Biochemist: This site on a bacterial N-acetyltransferase mixes greasy side chains with charged groups and exposed backbone. How does a binder cover the first without leaving the others short of partners? We have an 83-residue minibinder to work from.

Target: MPYPIHHQEEDSKGAFYVEKLGQRIAEMTYSRTNASMIIIDHTDVDESLRGEGVGRQLLDALVAWARSSGTKVLPLCPFAKAQFGKDASIRDVLV

Starting binder: SAEEERYRMILNGGWIQLKRLLAKPPEERRRDFLISLYEELAEIREETERAGILRSLLASEEEYEAFERAFKELRRLYERARQ

Predicted starting complex, target first:
């Protein structure tokens, strides 16, 4: 992927995101409910990136991070929920 | 048990999100999120009520009553969002 994925969390809210010229052009946001659990609440990918798989790339970065940090995930955003529904290989991080 | 702890995490996580949703002005409430939240909370609420543990998974009787009132409002919003 031509753009690095960044990760930020502050005050129990976090995001995985991609920037171009200082603007977030794609992001997957979450809310932390406790030290070991988050809820994915939104995925937003700029229309210009549609069809390039950026939403799934954000999810993959989130899943890798959840595995390494011992975090469980409840996906409420429709995109993330659909990805977990069709791909058993990432369900290990589900609550 | 592991099953009960999973129920507790989902129910309380969903309860936090429900409180946040209802605290937002109606125009800031995303329709797709509202629908997803309702579907998740309705399922866990039914499962935990059938198991007889719904009340015990919330912090107090007061929290249970607040949850039930908020869930009824969520259901009303869900039904309107589907129209």
């Amino acid at each position: 992927m031509p753009y690095p994925i960044h990760h930020q969390e502050e005050d129990s809210k976090g995001a995985f995101y991609v920037e171009k010229l200082g603007q977030r052009i794609a992001e997957m946001t979450y809310s932390r409910t406790n030290a070991s659990m988050i809820i994915i609440d939104h995925t937003d990918v700029d229309e210009s990136l549609r069809g390039e798989g950026v939403g799934r790339q954000l999810l993959d970065a989130l899943v890798a991070w959840a595995r390494s940090s011992g975090t469980k995930v409840l996906p409420l955003c429709p995109f993330a929920k659909a990805q977990f529904g069709k791909d058993a290989s990432i369900r290990d991080v589900l609550v | 048990s592991a099953e009960e702890e999973r129920y507790r995490m989902i129910l309380n996580g969903g309860w936090i999100q429900l409180k946040r949703l209802l605290a937002k002005p109606p125009e800031e409430r995303r329709r797709d999120f509202l629908i997803s939240l309702y579907e998740e909370l309705a399922e866990i609420r039914e499962e935990t009520e059938r198991a007889g543990i719904l009340r015990s998974l919330l912090a107090s009787e007061e929290e249970y009553e607040a949850f039930e009132r908020a869930f009824k409002e969520l259901r009303r919003l869900y039904e309107r969002a589907r129209q």

Structural biologist: Its first helix lays Arg6, Met9 and Ile10 against the target's Val95, and Gln17 against Ile39 and Leu76. Its Arg30 reaches from a loop to the target's Asp41 and His42, while its second helix also covers Leu76. All structures and outcomes here are model predictions, so experiments might show something different.

Biochemist: What does Arg6Met+Ile16Met+Gln17Glu do in the first helix?

Structural biologist: It scores far below the starting design, our incumbent. No reliable pose emerges. Methionine cannot replace Arg6's hydrogen bond to the backbone of the target's Val95, and glutamate puts charge where Gln17 met the hydrophobic Ile39 and Leu76. Ile16 only grazed the target's Thr33. The individual effects cannot be separated.

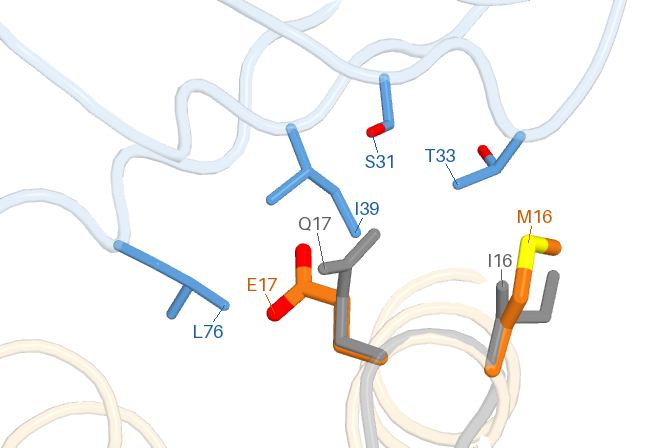
Gln17Glu and Ile16Met are overlaid on the earlier pose near target Ser31, Thr33, Ile39 and Leu76, with old side chains gray, new ones orange and target residues blue. Here and below, any dashes link polar atoms that lie close in one sampled model; the text counts only contacts that most of the models share.

Biochemist: And Met9Leu+Gly14Leu+Arg75Lys?

Structural biologist: That is predicted to improve binding, and all three edits carry forward. In the first helix, Gly14 hardly reached the target's Ile39, whereas leucine rests on Leu74 and Leu76. Met9 lay against the target's Met37 and Val95; Leu9 just brushes Asn34 and Met37. Position 75, in the fourth helix, has no lasting target contact either way. New hydrophobic burial is a plausible cause, though this candidate isolates nothing.

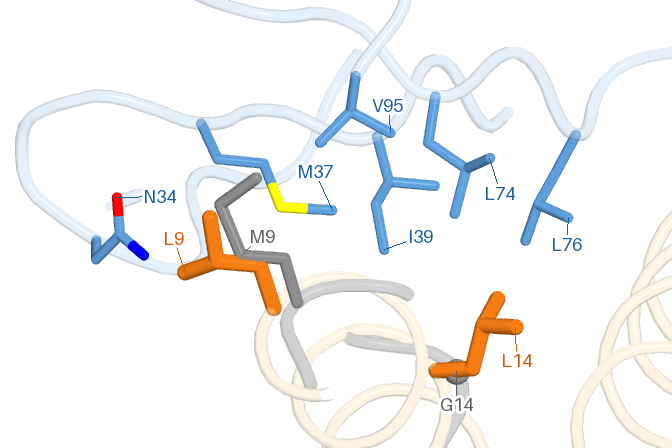
Met9Leu and Gly14Leu are shown with target Asn34, Met37, Ile39, Leu74, Leu76 and Val95.

Biochemist: How about Phe71Leu, in the fourth helix?

Structural biologist: It scores above the incumbent and replaces it. Neither side chain keeps in touch with the target, and the binder's Arg20 loses a hydrogen bond to the target's Ser31, so the contacts don't explain the gain.

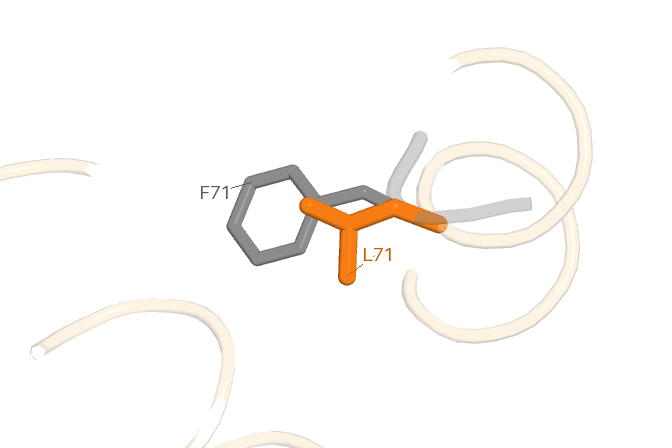
Phe71Leu is shown with no target residue near enough to draw.

Biochemist: What follows from Asp32Ser, in the second helix?

Structural biologist: Predicted binding is essentially unchanged, and the incumbent stays. Aspartate was hydrogen-bonded to the target's His42, while serine finds no regular partner. That bond appears dispensable.

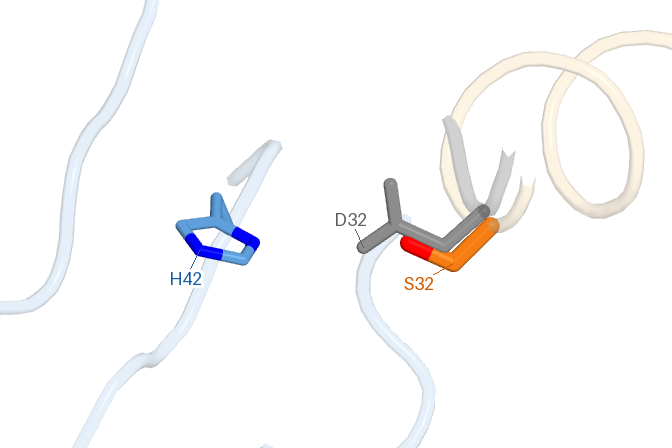
Asp32Ser is shown beside target His42.

Biochemist: Suppose we take Leu14Gly, restoring the original residue.

Structural biologist: The candidate is predicted to bind much more weakly. Packing on the target's Leu74 and Leu76 gives way to a glancing touch on Ile39. Elsewhere the binder's Leu37 leaves the target's Leu76, and its Glu40 loses a salt bridge to Lys81; a few contacts gained don't compensate. This isolates Leu14's value. It probably fills a hydrophobic gap, and leucine also favors a helix more than glycine does.

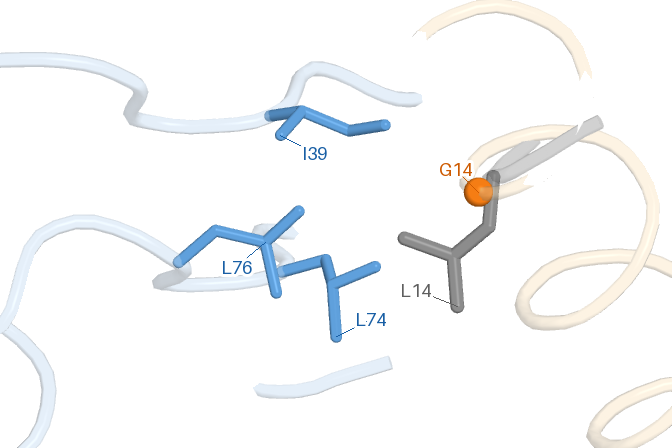
Leu14Gly is shown with target Ile39, Leu74 and Leu76.

Biochemist: What about Ile10Ser+Arg30Gln+Glu40Lys?

Structural biologist: Together they are predicted to destabilize the complex severely. Ile10 packed against the target's Val95, but serine only skims it and Leu74. Gln30 lacks arginine's hydrogen bond to the target's Asp41 backbone and its contact with His42. In the second helix, Lys40 still lies on the target's Leu76 but cannot pair with the positive Lys81. The binder's Arg6 also loses its backbone bond. Any of these could contribute.

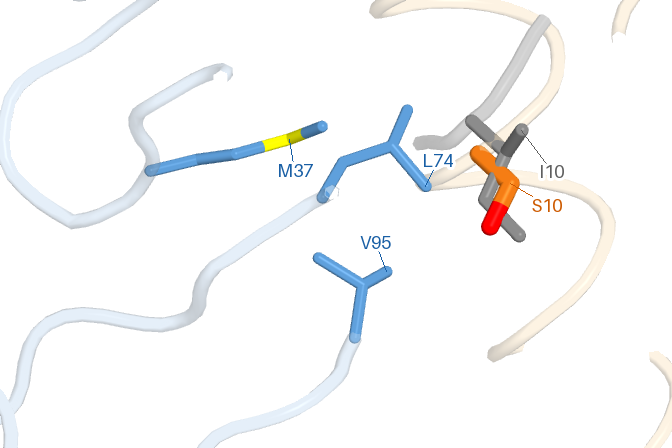
Ile10Ser is shown with target Met37, Leu74 and Val95.

Biochemist: And Gln17Met?

Structural biologist: It is predicted to boost binding, giving a new incumbent. Glutamine leaned on the target's Ile39; methionine spreads across Ser31, Thr33 and Ile39, and the binder's Ile16 now settles on Thr33 too. A flexible, nonpolar chain likely suits this strand surface because it covers it without burying a polar amide.

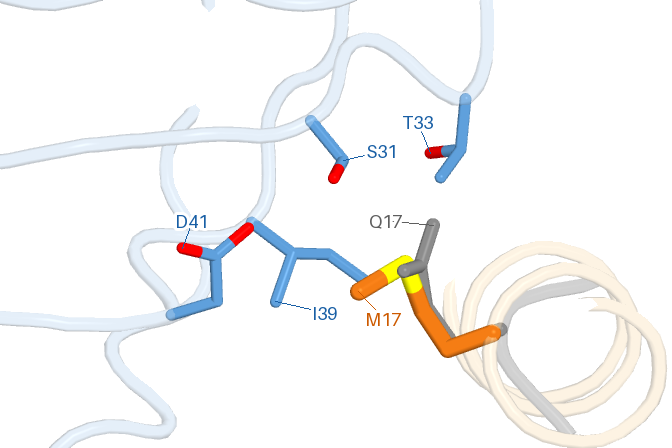
Gln17Met is shown with target Ser31, Thr33, Ile39 and Asp41.

Biochemist: Where does Arg6Met+Arg30Ser+Glu40Asp land?

Structural biologist: It scores far below the incumbent. The binder adopts a different pose. Met6 sits on the target's Pro75 and Leu94 instead of Val95, and Ser30 holds neither Asp41 nor His42. Asp40 keeps contact with the target's Leu76 but trades the Lys81 salt bridge for an uncomfortable approach to the like-charged Asp41. Losing both arginines' backbone bonds may let the binder slide.

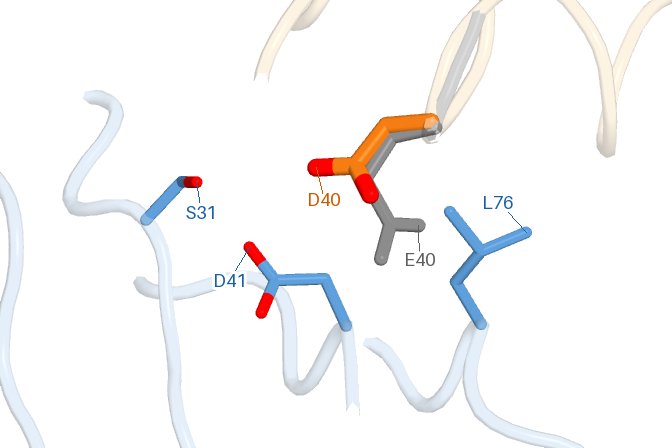
Glu40Asp is shown with target Ser31, Asp41 and Leu76, the old binder overlaid on the new pose.

Biochemist: What happens with Gly13Met, in the first helix?

Structural biologist: The candidate scores level with the incumbent, so glycine stays. Glycine scarcely met the target's Thr33 and Ile39, while methionine packs on those and on Met37, Ile38, Leu74 and Val95. The binder's Leu9, Ile10 and Arg20 gain contacts too. Why all this brings no benefit is unclear from the contacts.

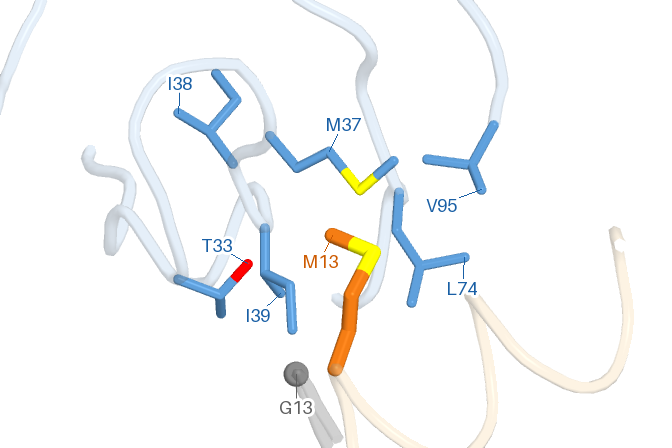
Gly13Met is shown with target Thr33, Met37, Ile38, Ile39, Leu74 and Val95.

Biochemist: And Glu40Gln?

Structural biologist: Predicted binding hardly moves, and the edit is not kept. The salt bridge to the target's Lys81 goes, but glutamine stays on Leu76 and hydrogen-bonds to the Pro75 backbone. The binder's Ser36 gains a bond to the target's Leu76 backbone, and its Leu14 replaces its Leu37 against that residue. Neutral hydrogen bonds may substitute for the charge pair.

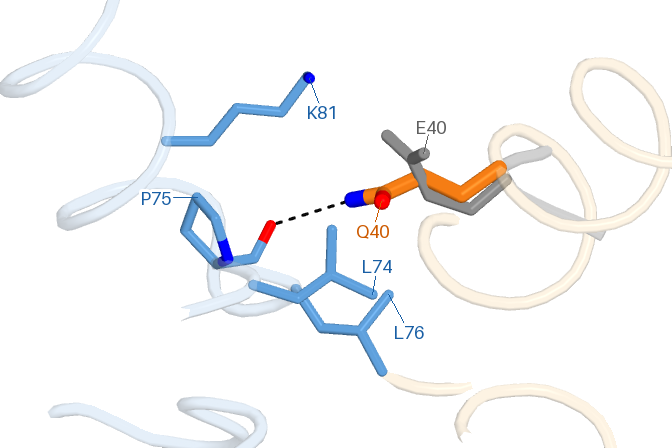
Glu40Gln is shown with target Leu74, Pro75, Leu76 and Lys81.

Biochemist: How does Arg20Phe fare, further along the first helix?

Structural biologist: It is predicted to bind about as tightly as the incumbent, which remains. Arginine only brushed the target's Ser12, Ser31 and Arg32, and phenylalanine merely grazes Lys13. Despite added contacts from the binder's Leu9 and Ser36, this position seems too peripheral to matter much.

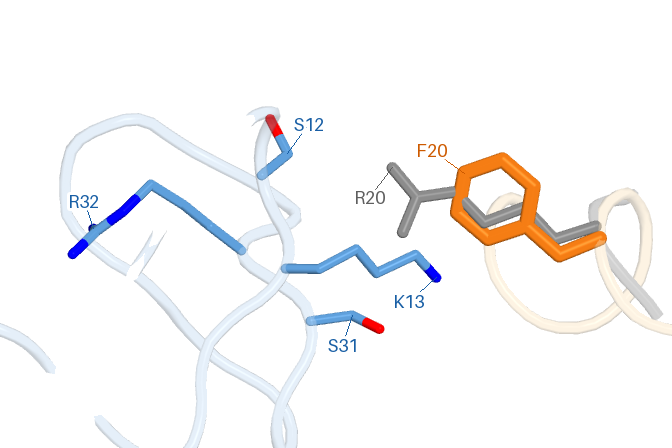
Arg20Phe is shown with target Ser12, Lys13, Ser31 and Arg32.

Biochemist: What of the charge reversal Asp32Lys?

Structural biologist: It has no appreciable effect on predicted binding and is set aside. Aspartate by now barely reaches the target's His42, and lysine makes no persistent contact. As with serine, little seems to depend on this side chain.

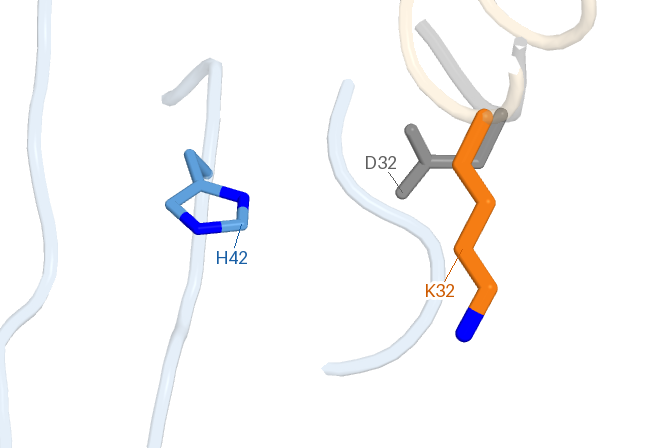
Asp32Lys is shown beside target His42.

Biochemist: And Arg6Leu+Arg30Tyr+Asp32Glu?

Structural biologist: These are predicted to impair binding drastically. The binder cannot be placed with confidence, so new contacts are unknown. It gives up the arginines that bonded to the target's backbone at Val95 and Asp41. Since position 32, only lightly touching the target's His42, tolerated other substitutions, the arginines are the likelier explanation.

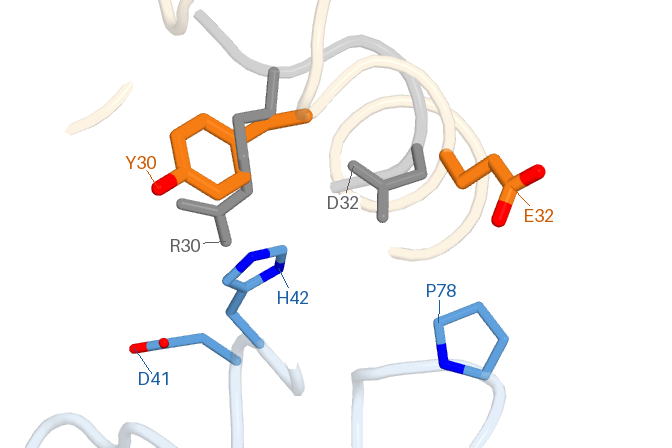
Arg30Tyr and Asp32Glu are overlaid on the earlier pose near target Asp41, His42 and Pro78.

Biochemist: What does Arg6Met do alone?

Structural biologist: It is predicted to diminish binding, though less than the combinations containing it. Methionine still packs on the target's Val95 but cannot donate the hydrogen bond, and a new bond from the binder's Arg20 to the target's Arg32 backbone doesn't make up for it. Val95 ends the target chain, so a positive side chain may also suit its terminal carboxylate.

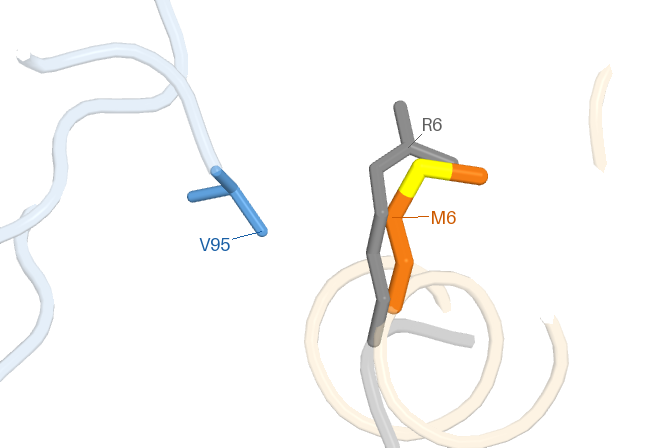
Arg6Met is shown beside target Val95.

Biochemist: How about Leu37Trp, in the second helix?

Structural biologist: A large destabilization of the complex is predicted. Tryptophan rests on the target's Leu76 as leucine did, and the binder's Leu14 joins it there, but its Ile16 and Met17 both come off the target's Thr33. Perhaps the bulky ring shifts how the first helix sits.

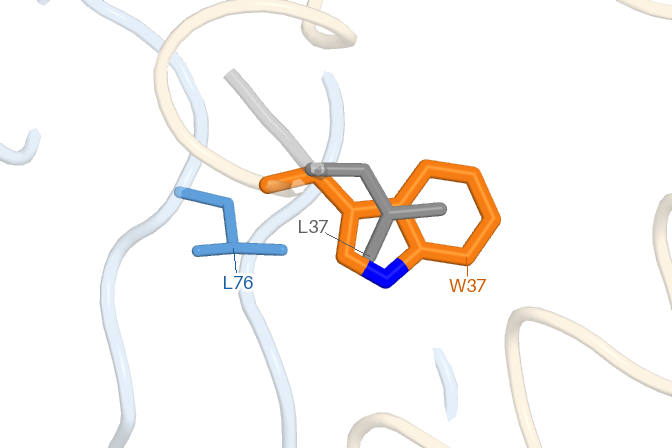
Leu37Trp is shown beside target Leu76.

Biochemist: And Asp32Gln+Leu37Asp+Glu40Gln?

Structural biologist: That candidate scores well below the incumbent, a large drop. No trustworthy pose is found. Position 32, at the fringe of the target's His42, has been tolerant, and Glu40Gln alone was neutral despite losing the Lys81 salt bridge. Suspicion falls on Asp37, which puts a carboxylate where leucine covered the target's Leu76, though it was not isolated.

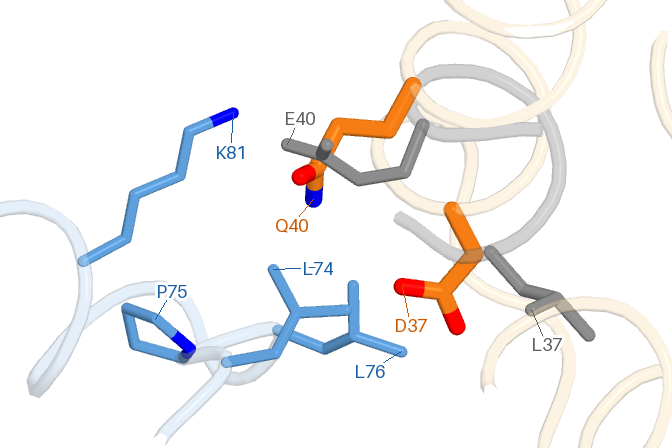
Glu40Gln and Leu37Asp are shown with target Leu74, Pro75, Leu76 and Lys81.

Biochemist: Which design comes out best overall?

Structural biologist: The one carrying Met9Leu+Gly14Leu+Gln17Met+Phe71Leu+Arg75Lys. It is predicted to bind far more tightly than the starting design, with a confidently modelled interface.

Final binder: SAEEERYRLILNGLWIMLKRLLAKPPEERRRDFLISLYEELAEIREETERAGILRSLLASEEEYEAFERALKELKRLYERARQ

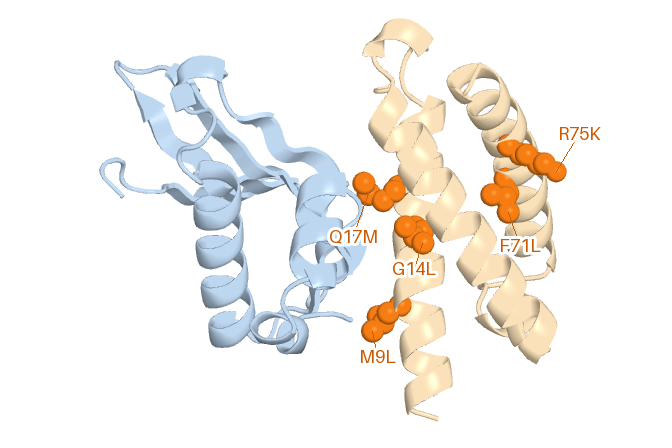
The final complex is shown with the target pale blue, the binder pale orange and side chains that differ from the start as orange spheres.

Biochemist: So what does this target want from a binder?

Structural biologist: The predictions favor hydrophobic packing flanked by hydrogen bonds to backbone. On the binder, they favor leucine at 14 against the target's Leu74, methionine at 17 across its Ser31, Thr33 and Ile39, and leucine at 37 on its Leu76. The binder's Leu9 and Ile10 cover the target's Val95, Ile16 meets Thr33, and Phe33 and Ser36 help cover Leu76.

Arginine is favored at binder position 6, bonding to the target's Val95 backbone, and probably at 30, bonding to the Asp41 backbone, although that one never changed alone. Binder position 40 accepts glutamate or glutamine, while 13, 20 and 32 tolerate the single substitutions tried. The predictions argue against glycine at 14, tryptophan at 37 and a nonpolar residue at 6, and more tentatively against negative charge at 17 or 37, where it would face the target's hydrophobic surface.